# Designing an antibody Fv against tropinone reductase I

The target is tropinone reductase I from Oryza, possibly just one domain of it: MASSGAGRDERWILAGATALVTGGSKGIGRAIVEELVGFGSTVHTCARSEAELSRCQEELTAKGLAVSFSVCDVSVRTDREELVSRVRELFGGKLNILIFTIW

The starting Fv, with heavy (HC) and light (LC) chains each numbered sequentially, is: VH: QVQLQQSGAELVKPGASVKLSCKASGYTFTLYSMQWVKQRPGQGLEWIGEIYPGFGTINYNQKFKGKATLTVDTSSSTAYMQLSSLTSEDSAVYYCANLRVSSAYWGQGTTLTVSS VL: DVVMTQTPLSLPVSLGDQASISCRSSQSYDDDYSLRRVHWYLQKPGQSPKLLIYKGSNRASGVPDRFSGSGSGTDFTLKISRVEAEDLGVYFCSQEANFSLTFGGGTKLEIK

Predicted starting complex, target first:
Amino acid sequence: MASSGAGRDERWILAGATALVTGGSKGIGRAIVEELVGFGSTVHTCARSEAELSRCQEELTAKGLAVSFSVCDVSVRTDREELVSRVRELFGGKLNILIFTIW
Amino acid sequence: QVQLQQSGAELVKPGASVKLSCKASGYTFTLYSMQWVKQRPGQGLEWIGEIYPGFGTINYNQKFKGKATLTVDTSSSTAYMQLSSLTSEDSAVYYCANLRVSSAYWGQGTTLTVSS
Amino acid sequence: DVVMTQTPLSLPVSLGDQASISCRSSQSYDDDYSLRRVHWYLQKPGQSPKLLIYKGSNRASGVPDRFSGSGSGTDFTLKISRVEAEDLGVYFCSQEANFSLTFGGGTKLEIK
């Protein structure tokens, strides 16, 4: 499962890692999500609306990439903190990487 | 046992800059934001801004843009706030805080006195 | 942006009295969102603030049930059913939205 296609240290750190990327439905956040999944990370992302998430999920599924999703208003502090808590629970109490992108 | 240990009191002259520190322990520093709050003597609380140490995203209160600069050193789990062009209006107690949903952890506060 | 107006600024009470502190936001949200964006803190003399009520009506761990929070629209209330000596200090409401956090001006609860 390990690969020598990227720098060895970065690939070992990412394989099996758990990550939350906010704003991962488009733009830079989406590119980060796709890269992390490609290196073997378990990734959760969020967007502002269910419609946006559905489009993103369809596109990622078409690429064979599995990502979990939720709706979150990242402009509100407690919504962000609740998201972190829920994602840690989803990943068995473990969250390794948090990437808070522009919302 | 989350702890936020702030740097000691500062006495500085108008026009100078100061850098305040907040060392975090007892939690994973890069997974939570750090808030900064100002409290002048006998006054209320004023939110300055927040920083997410992992990615480095910062949200400032517009009033403090240009006055405060938030940074972190993730290797030492320490957040910093630099205050520039100090005036007597900057004399206050400054808190760092880890504000979560159902819990909140505050540093002990750092007293800054700007005296001519 | 958002302004949180607290009343009264000073609230003298006798021990055992009921106390009520009001907080009004300059910005209205949908009812569900408005209450969930409001939090209450208590700062006892010489101490850092401590979270008392989160998301409008939920007590933080260790907060006695004599404290209750409520509200809707732009109007929010903190009630203390029977004031005890340990409740004295300054109470602050806060509201969060749009990547910002705003505190009210504070209400000093003190013995008459």

Every structure and binding outcome here is a prediction, with no experimental measurement behind it.

## CDR-H1 and CDR-H3

Q: The first trial makes HC L31D, replacing a leucine that rests against target L95. Would you expect it to loosen the modelled hold on the target?

A: No, it tightens the predicted hold, and this design becomes the template for further mutations. The aspartate lies against target R88, forming a salt bridge and a backbone hydrogen bond, while HC S33 and Y52 gain hydrogen bonds to target E81. Pairing opposite charges probably drives the gain.

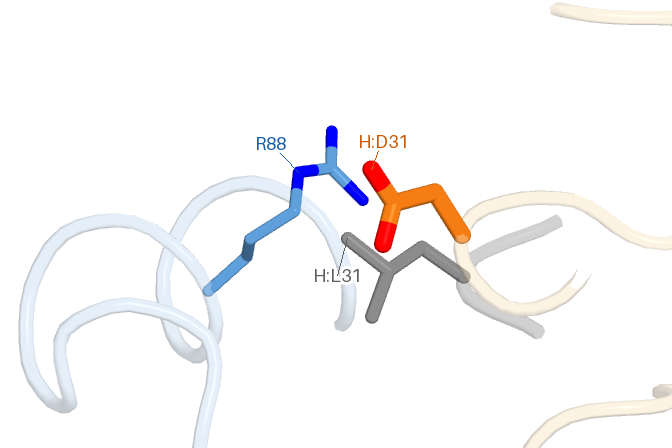
HC L31D beside target R88, with the old side chain gray, the new one orange and target residues blue. Each close-up shows one of several predicted models, with close polar atoms joined by dashes; the text follows the consensus of the predictions, so the two can differ.

Q: HC L99 packs against target R77 and hydrogen-bonds to it through the backbone. Verdict on HC L99D?

A: Neutral in the prediction, so the template stays. A salt bridge to target R77 appears, but HC positions 99 and 100 both lose their backbone bonds to it. These changes may cancel out.

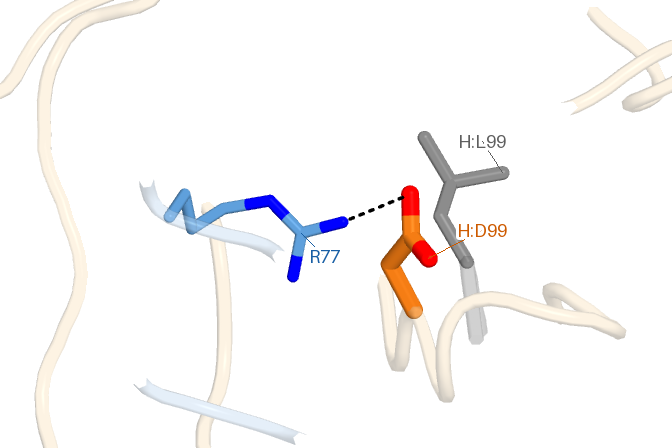
HC L99D beside target R77.

## CDR-L3 and the neighboring heavy-chain loops

Q: LC A97 only grazes target S75. Does LC A97V hurt or help predicted binding?

A: It hurts, and alanine stays. Valine makes the same marginal contact, so the contacts leave this result unexplained.

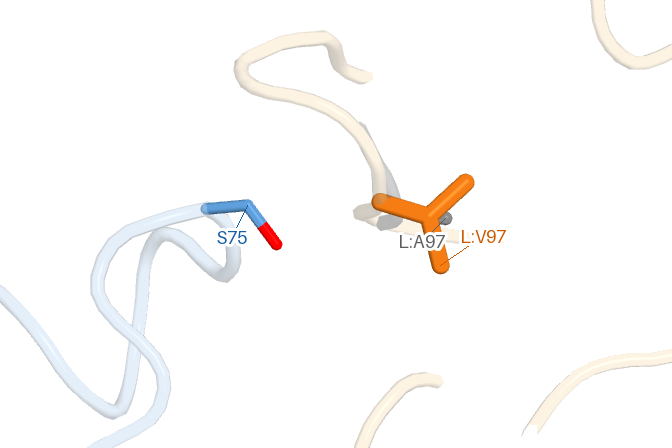
LC A97V near target S75.

Q: HC F55 packs against target V84 and L98, while HC N59 brushes target R80. Would HC F55R/N59G loosen the modelled grip?

A: Yes, the predicted grip loosens, and the pair is dropped. Neither new residue keeps steady contact, the pose shifts, and HC D31 loses target R88. Arginine probably suits this hydrophobic patch poorly, though the glycine may also contribute.

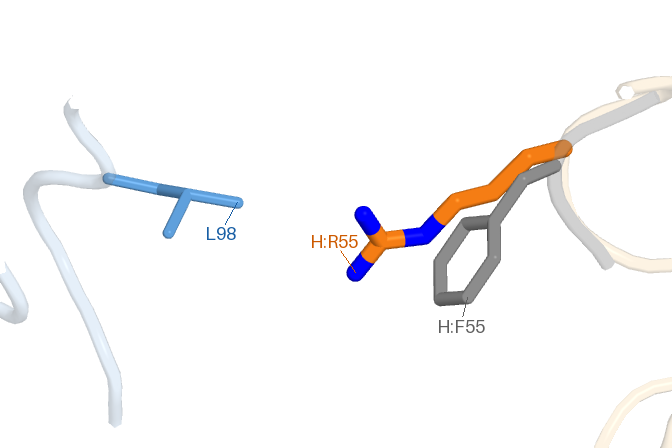
HC F55R near target L98, with the old binder overlaid on the new pose.

Q: Return to HC L99, with its packing and backbone bond to target R77. Verdict on HC L99Y?

A: Detrimental to predicted binding, so leucine remains. Tyrosine still touches target R77 but loses the backbone bond, without the salt bridge that may have compensated in the aspartate variant.

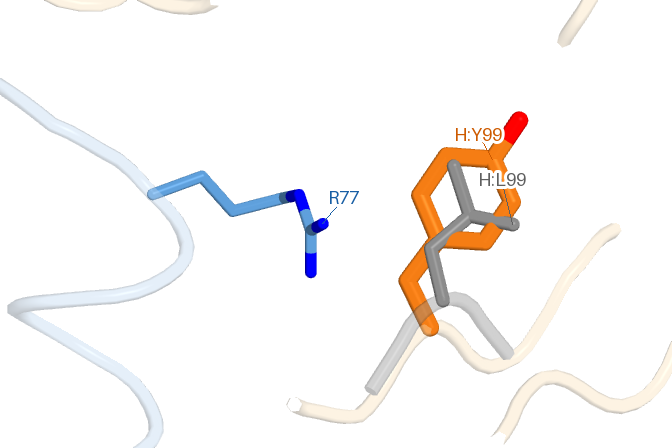
HC L99Y beside target R77.

Q: LC E96 nestles against target V76, R77 and T78, forming a salt bridge to R77 and hydrogen bonds to T78's side chain and backbone. Say whether LC E96L hurts or helps modelled binding.

A: It hurts the prediction badly and is discarded. The complex can no longer be modelled with confidence. Leucine has neither a charge nor side-chain hydrogen-bond acceptors, which suggests that the glutamate's polar contacts anchor the interface.

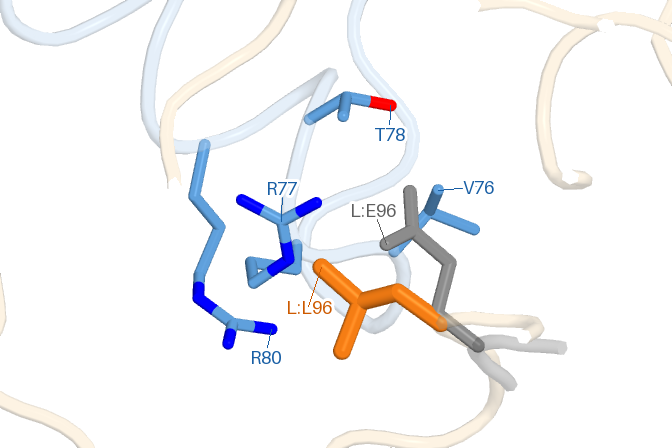
LC E96L overlaid on the earlier pose, with target V76, R77, T78 and R80.

Q: HC R100 bonds to target R77 through its backbone, and LC E96 engages target V76, R77 and T78. Would you expect HC R100K with LC E96Q to loosen the computed hold?

A: Yes, the computed hold loosens sharply, and neither mutation is kept. No reliable pose emerges. Glutamine can hydrogen-bond but cannot form the salt bridge, a plausible cause, although the lysine's effect cannot be separated out.

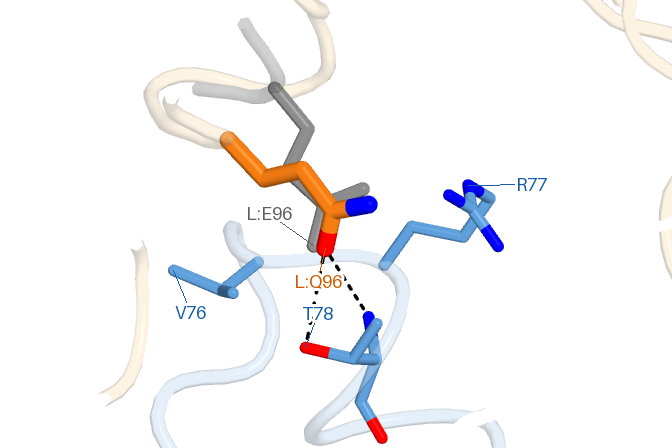
LC E96Q with target V76, R77 and T78.

Q: HC D31 pairs with target R88, while LC S100 has no lasting target contact. Verdict on HC D31L with LC S100T?

A: Strongly detrimental in the prediction, so the template stands. The binder's placement becomes uncertain. Losing the salt bridge probably matters, but the starting design found a pose with this same leucine, so the threonine may share responsibility.

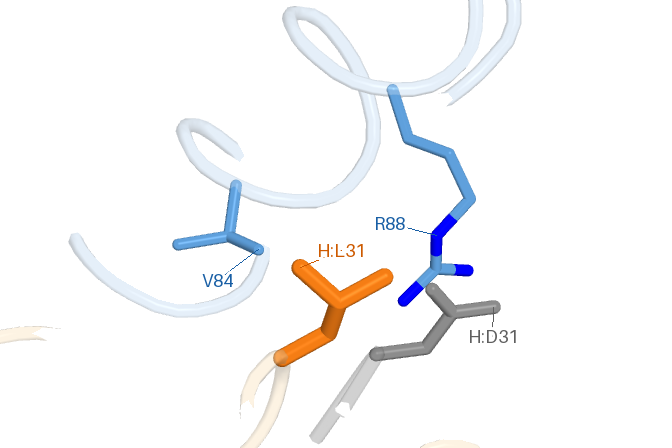
HC D31L with target V84 and R88.

## The heavy chain along the target's helix

Q: HC Y32 lightly touches target E81 and R88, and HC S33 hydrogen-bonds to that E81. Does HC Y32H/S33D hurt or help predicted binding?

A: It helps, and both mutations enter the template. The histidine packs against target E81 and hydrogen-bonds to it. The aspartate forms a salt bridge with target R80 and a backbone bond to E81, despite sitting near E81's like charge. The pair seems to complement these adjacent opposite charges, but neither mutation can be credited alone.

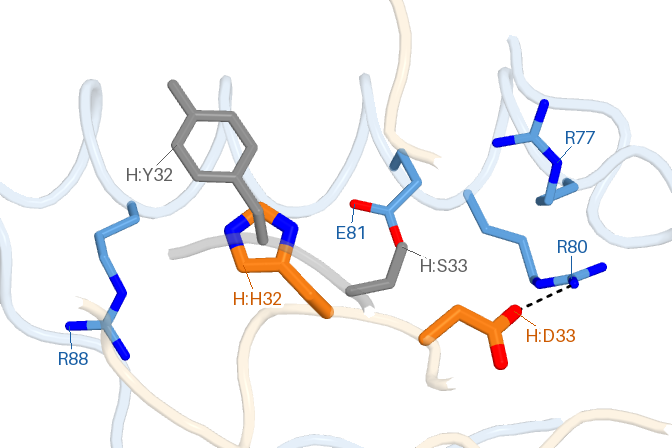
HC Y32H/S33D with target R77, R80, E81 and R88.

Q: HC G54 makes only glancing contact with target L98. Would HC G54F loosen the modelled hold?

A: No, the modelled hold tightens, and this becomes the template. The ring settles against target L20, V84, L95 and L98, while HC Y52 gains packing along target R80, E81 and V84. HC F55 gives up some contacts, but covering a hydrophobic patch that glycine could not fill likely outweighs that loss.

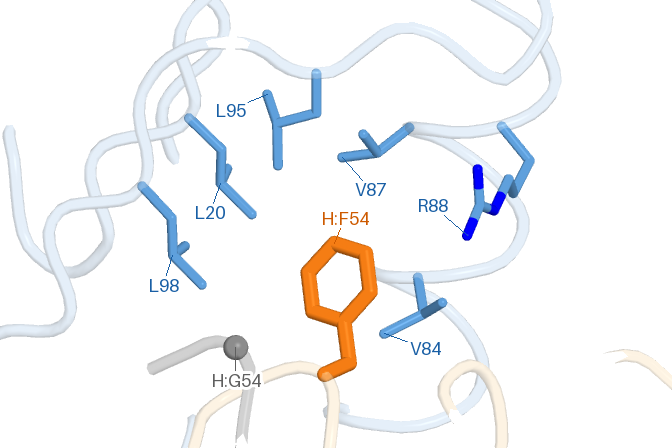
HC G54F among target L20, V84, V87, R88, L95 and L98.

Q: HC V101 lies against target T78 and E82. Verdict on HC V101I?

A: Neutral for predicted binding, so valine stays. Isoleucine keeps both contacts and also reaches target E81. An extra methyl group probably gains little on such a polar surface.

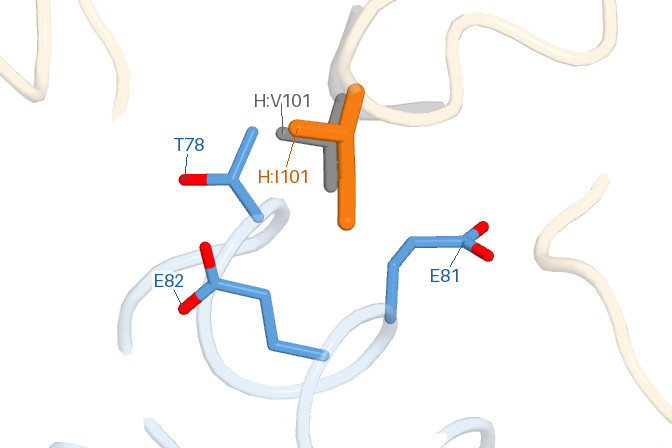
HC V101I with target T78, E81 and E82.

## Acidic side chains at the interface

Q: In the current template, LC E96 still packs against target V76, R77 and T78, with polar bonds to the last two. Say whether LC E96L hurts or helps predicted binding here.

A: It again hurts the prediction severely and is dropped. This time a pose survives, with leucine touching all three residues but making no salt bridge or hydrogen bonds. Filling the space appears to be no substitute for the carboxylate.

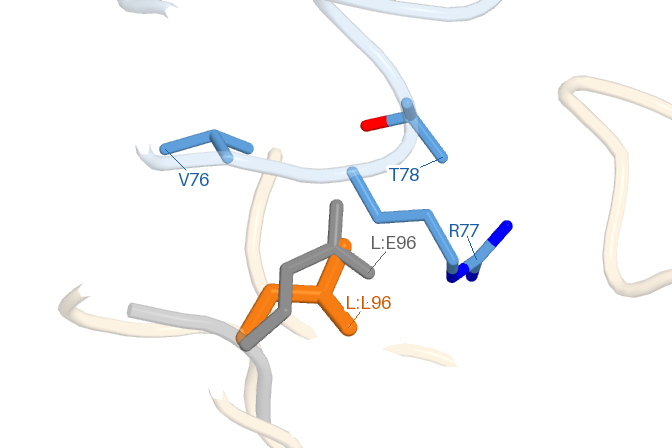
LC E96L with target V76, R77 and T78.

Q: HC D31 now packs against target V84 and R88 and keeps its salt bridge to R88. Would you expect HC D31E to loosen the computed grip?

A: No, the computed grip is about the same, and aspartate stays. Glutamate retains the salt bridge and the V84 contact, though not the packing on R88. Charge seems to matter more here than length.

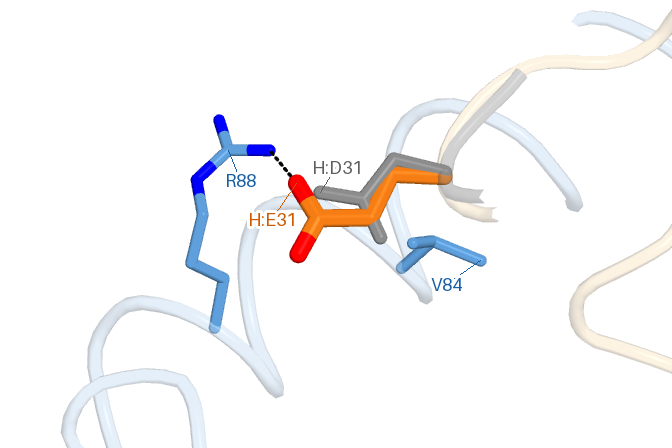
HC D31E with target V84 and R88.

## CDR-H2 and its surroundings

Q: HC F54 covers target L20, V84, L95 and L98. Verdict on HC F54V?

A: Detrimental to modelled binding, so phenylalanine remains. Valine reaches only target L98, and HC Y52 and F55 also lose some packing. Like glycine, it is probably too small to span the patch.

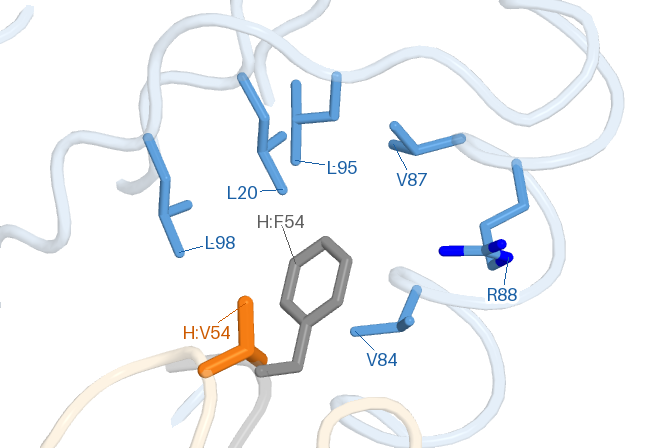
HC F54V among target L20, V84, V87, R88, L95 and L98.

Q: HC F55 now touches target R80, L83, V84, L98 and F100, while HC L99 packs against target R77 and bonds to it through the backbone. Does HC F55G/L99W hurt or help predicted binding?

A: It hurts the prediction greatly, and both mutations are dropped. Tryptophan preserves the R77 contacts, but glycine makes no steady contact, and HC D31, D33 and Y52 each lose an interaction. The missing ring is the likelier cause, though neither mutation is tested alone.

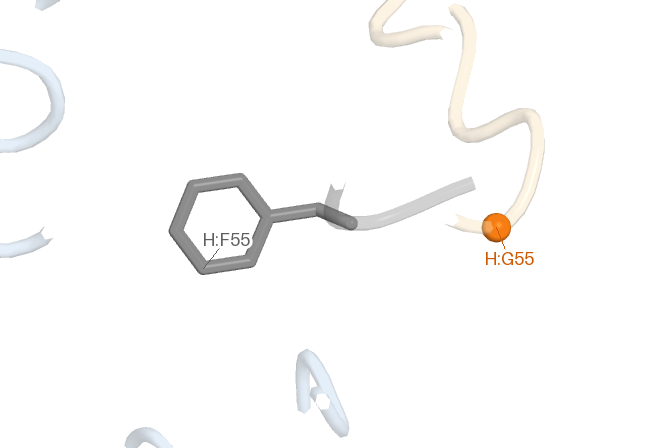
HC F55G, with the old binder overlaid on the new pose and no target residue near enough to draw.

Q: HC T57 rests against target F100. Would HC T57W loosen the modelled hold?

A: Yes, the modelled hold loosens, and threonine stays. Tryptophan adds contacts with target V74 and R80, while LC F99 loses contact with target I102. The bulky ring may disturb neighboring packing, so touching more residues need not be an advantage.

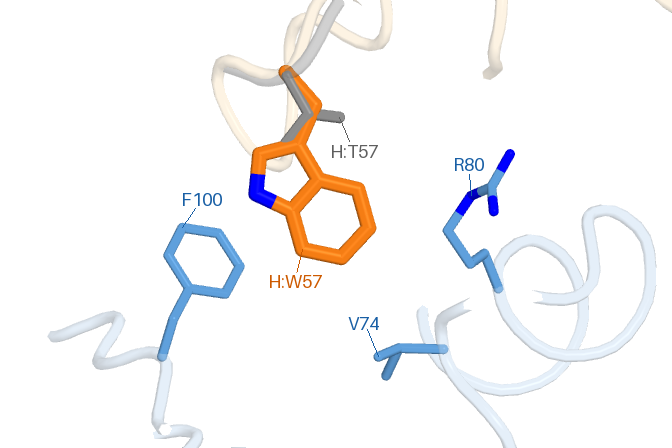
HC T57W with target V74, R80 and F100.

## The whole interface

The best design carries HC L31D/Y32H/S33D/G54F and an unchanged light chain. It is predicted to bind far better than the starting Fv, with a confidently modelled interface.

Its sequence is: VH: QVQLQQSGAELVKPGASVKLSCKASGYTFTDHDMQWVKQRPGQGLEWIGEIYPFFGTINYNQKFKGKATLTVDTSSSTAYMQLSSLTSEDSAVYYCANLRVSSAYWGQGTTLTVSS VL: DVVMTQTPLSLPVSLGDQASISCRSSQSYDDDYSLRRVHWYLQKPGQSPKLLIYKGSNRASGVPDRFSGSGSGTDFTLKISRVEAEDLGVYFCSQEANFSLTFGGGTKLEIK

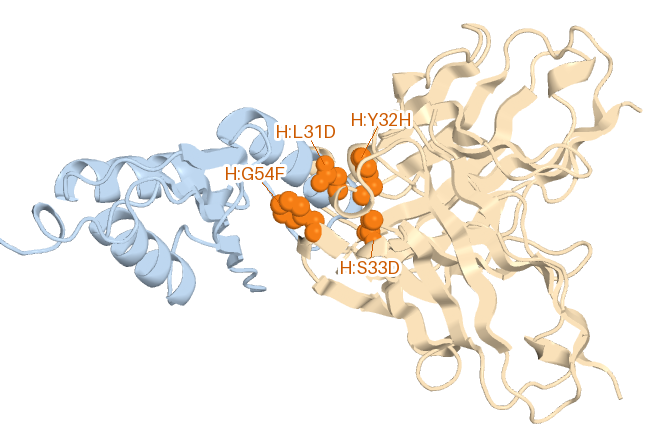
The final complex, with the target pale blue, the binder pale orange and side chains that differ from the start as orange spheres.

The predictions favor acidic side chains facing the target's arginines: LC E96 at R77, HC D33 and E50 at R80, and either aspartate or glutamate at HC 31 for R88. They also favor hydrogen bonding to target T78 and E81, supplied by LC E96 and HC H32. The hydrophobic patch around target L20, V84, L95 and L98 appears to want large nonpolar rings, with HC F54 covering it and HC F55 extending toward target L83 and F100.

Above all, the predictions argue against removing the charge at LC 96. They also discourage shrinking HC F54, giving up HC F55, or introducing tryptophan at HC 57, tyrosine at HC 99 or valine at LC 97.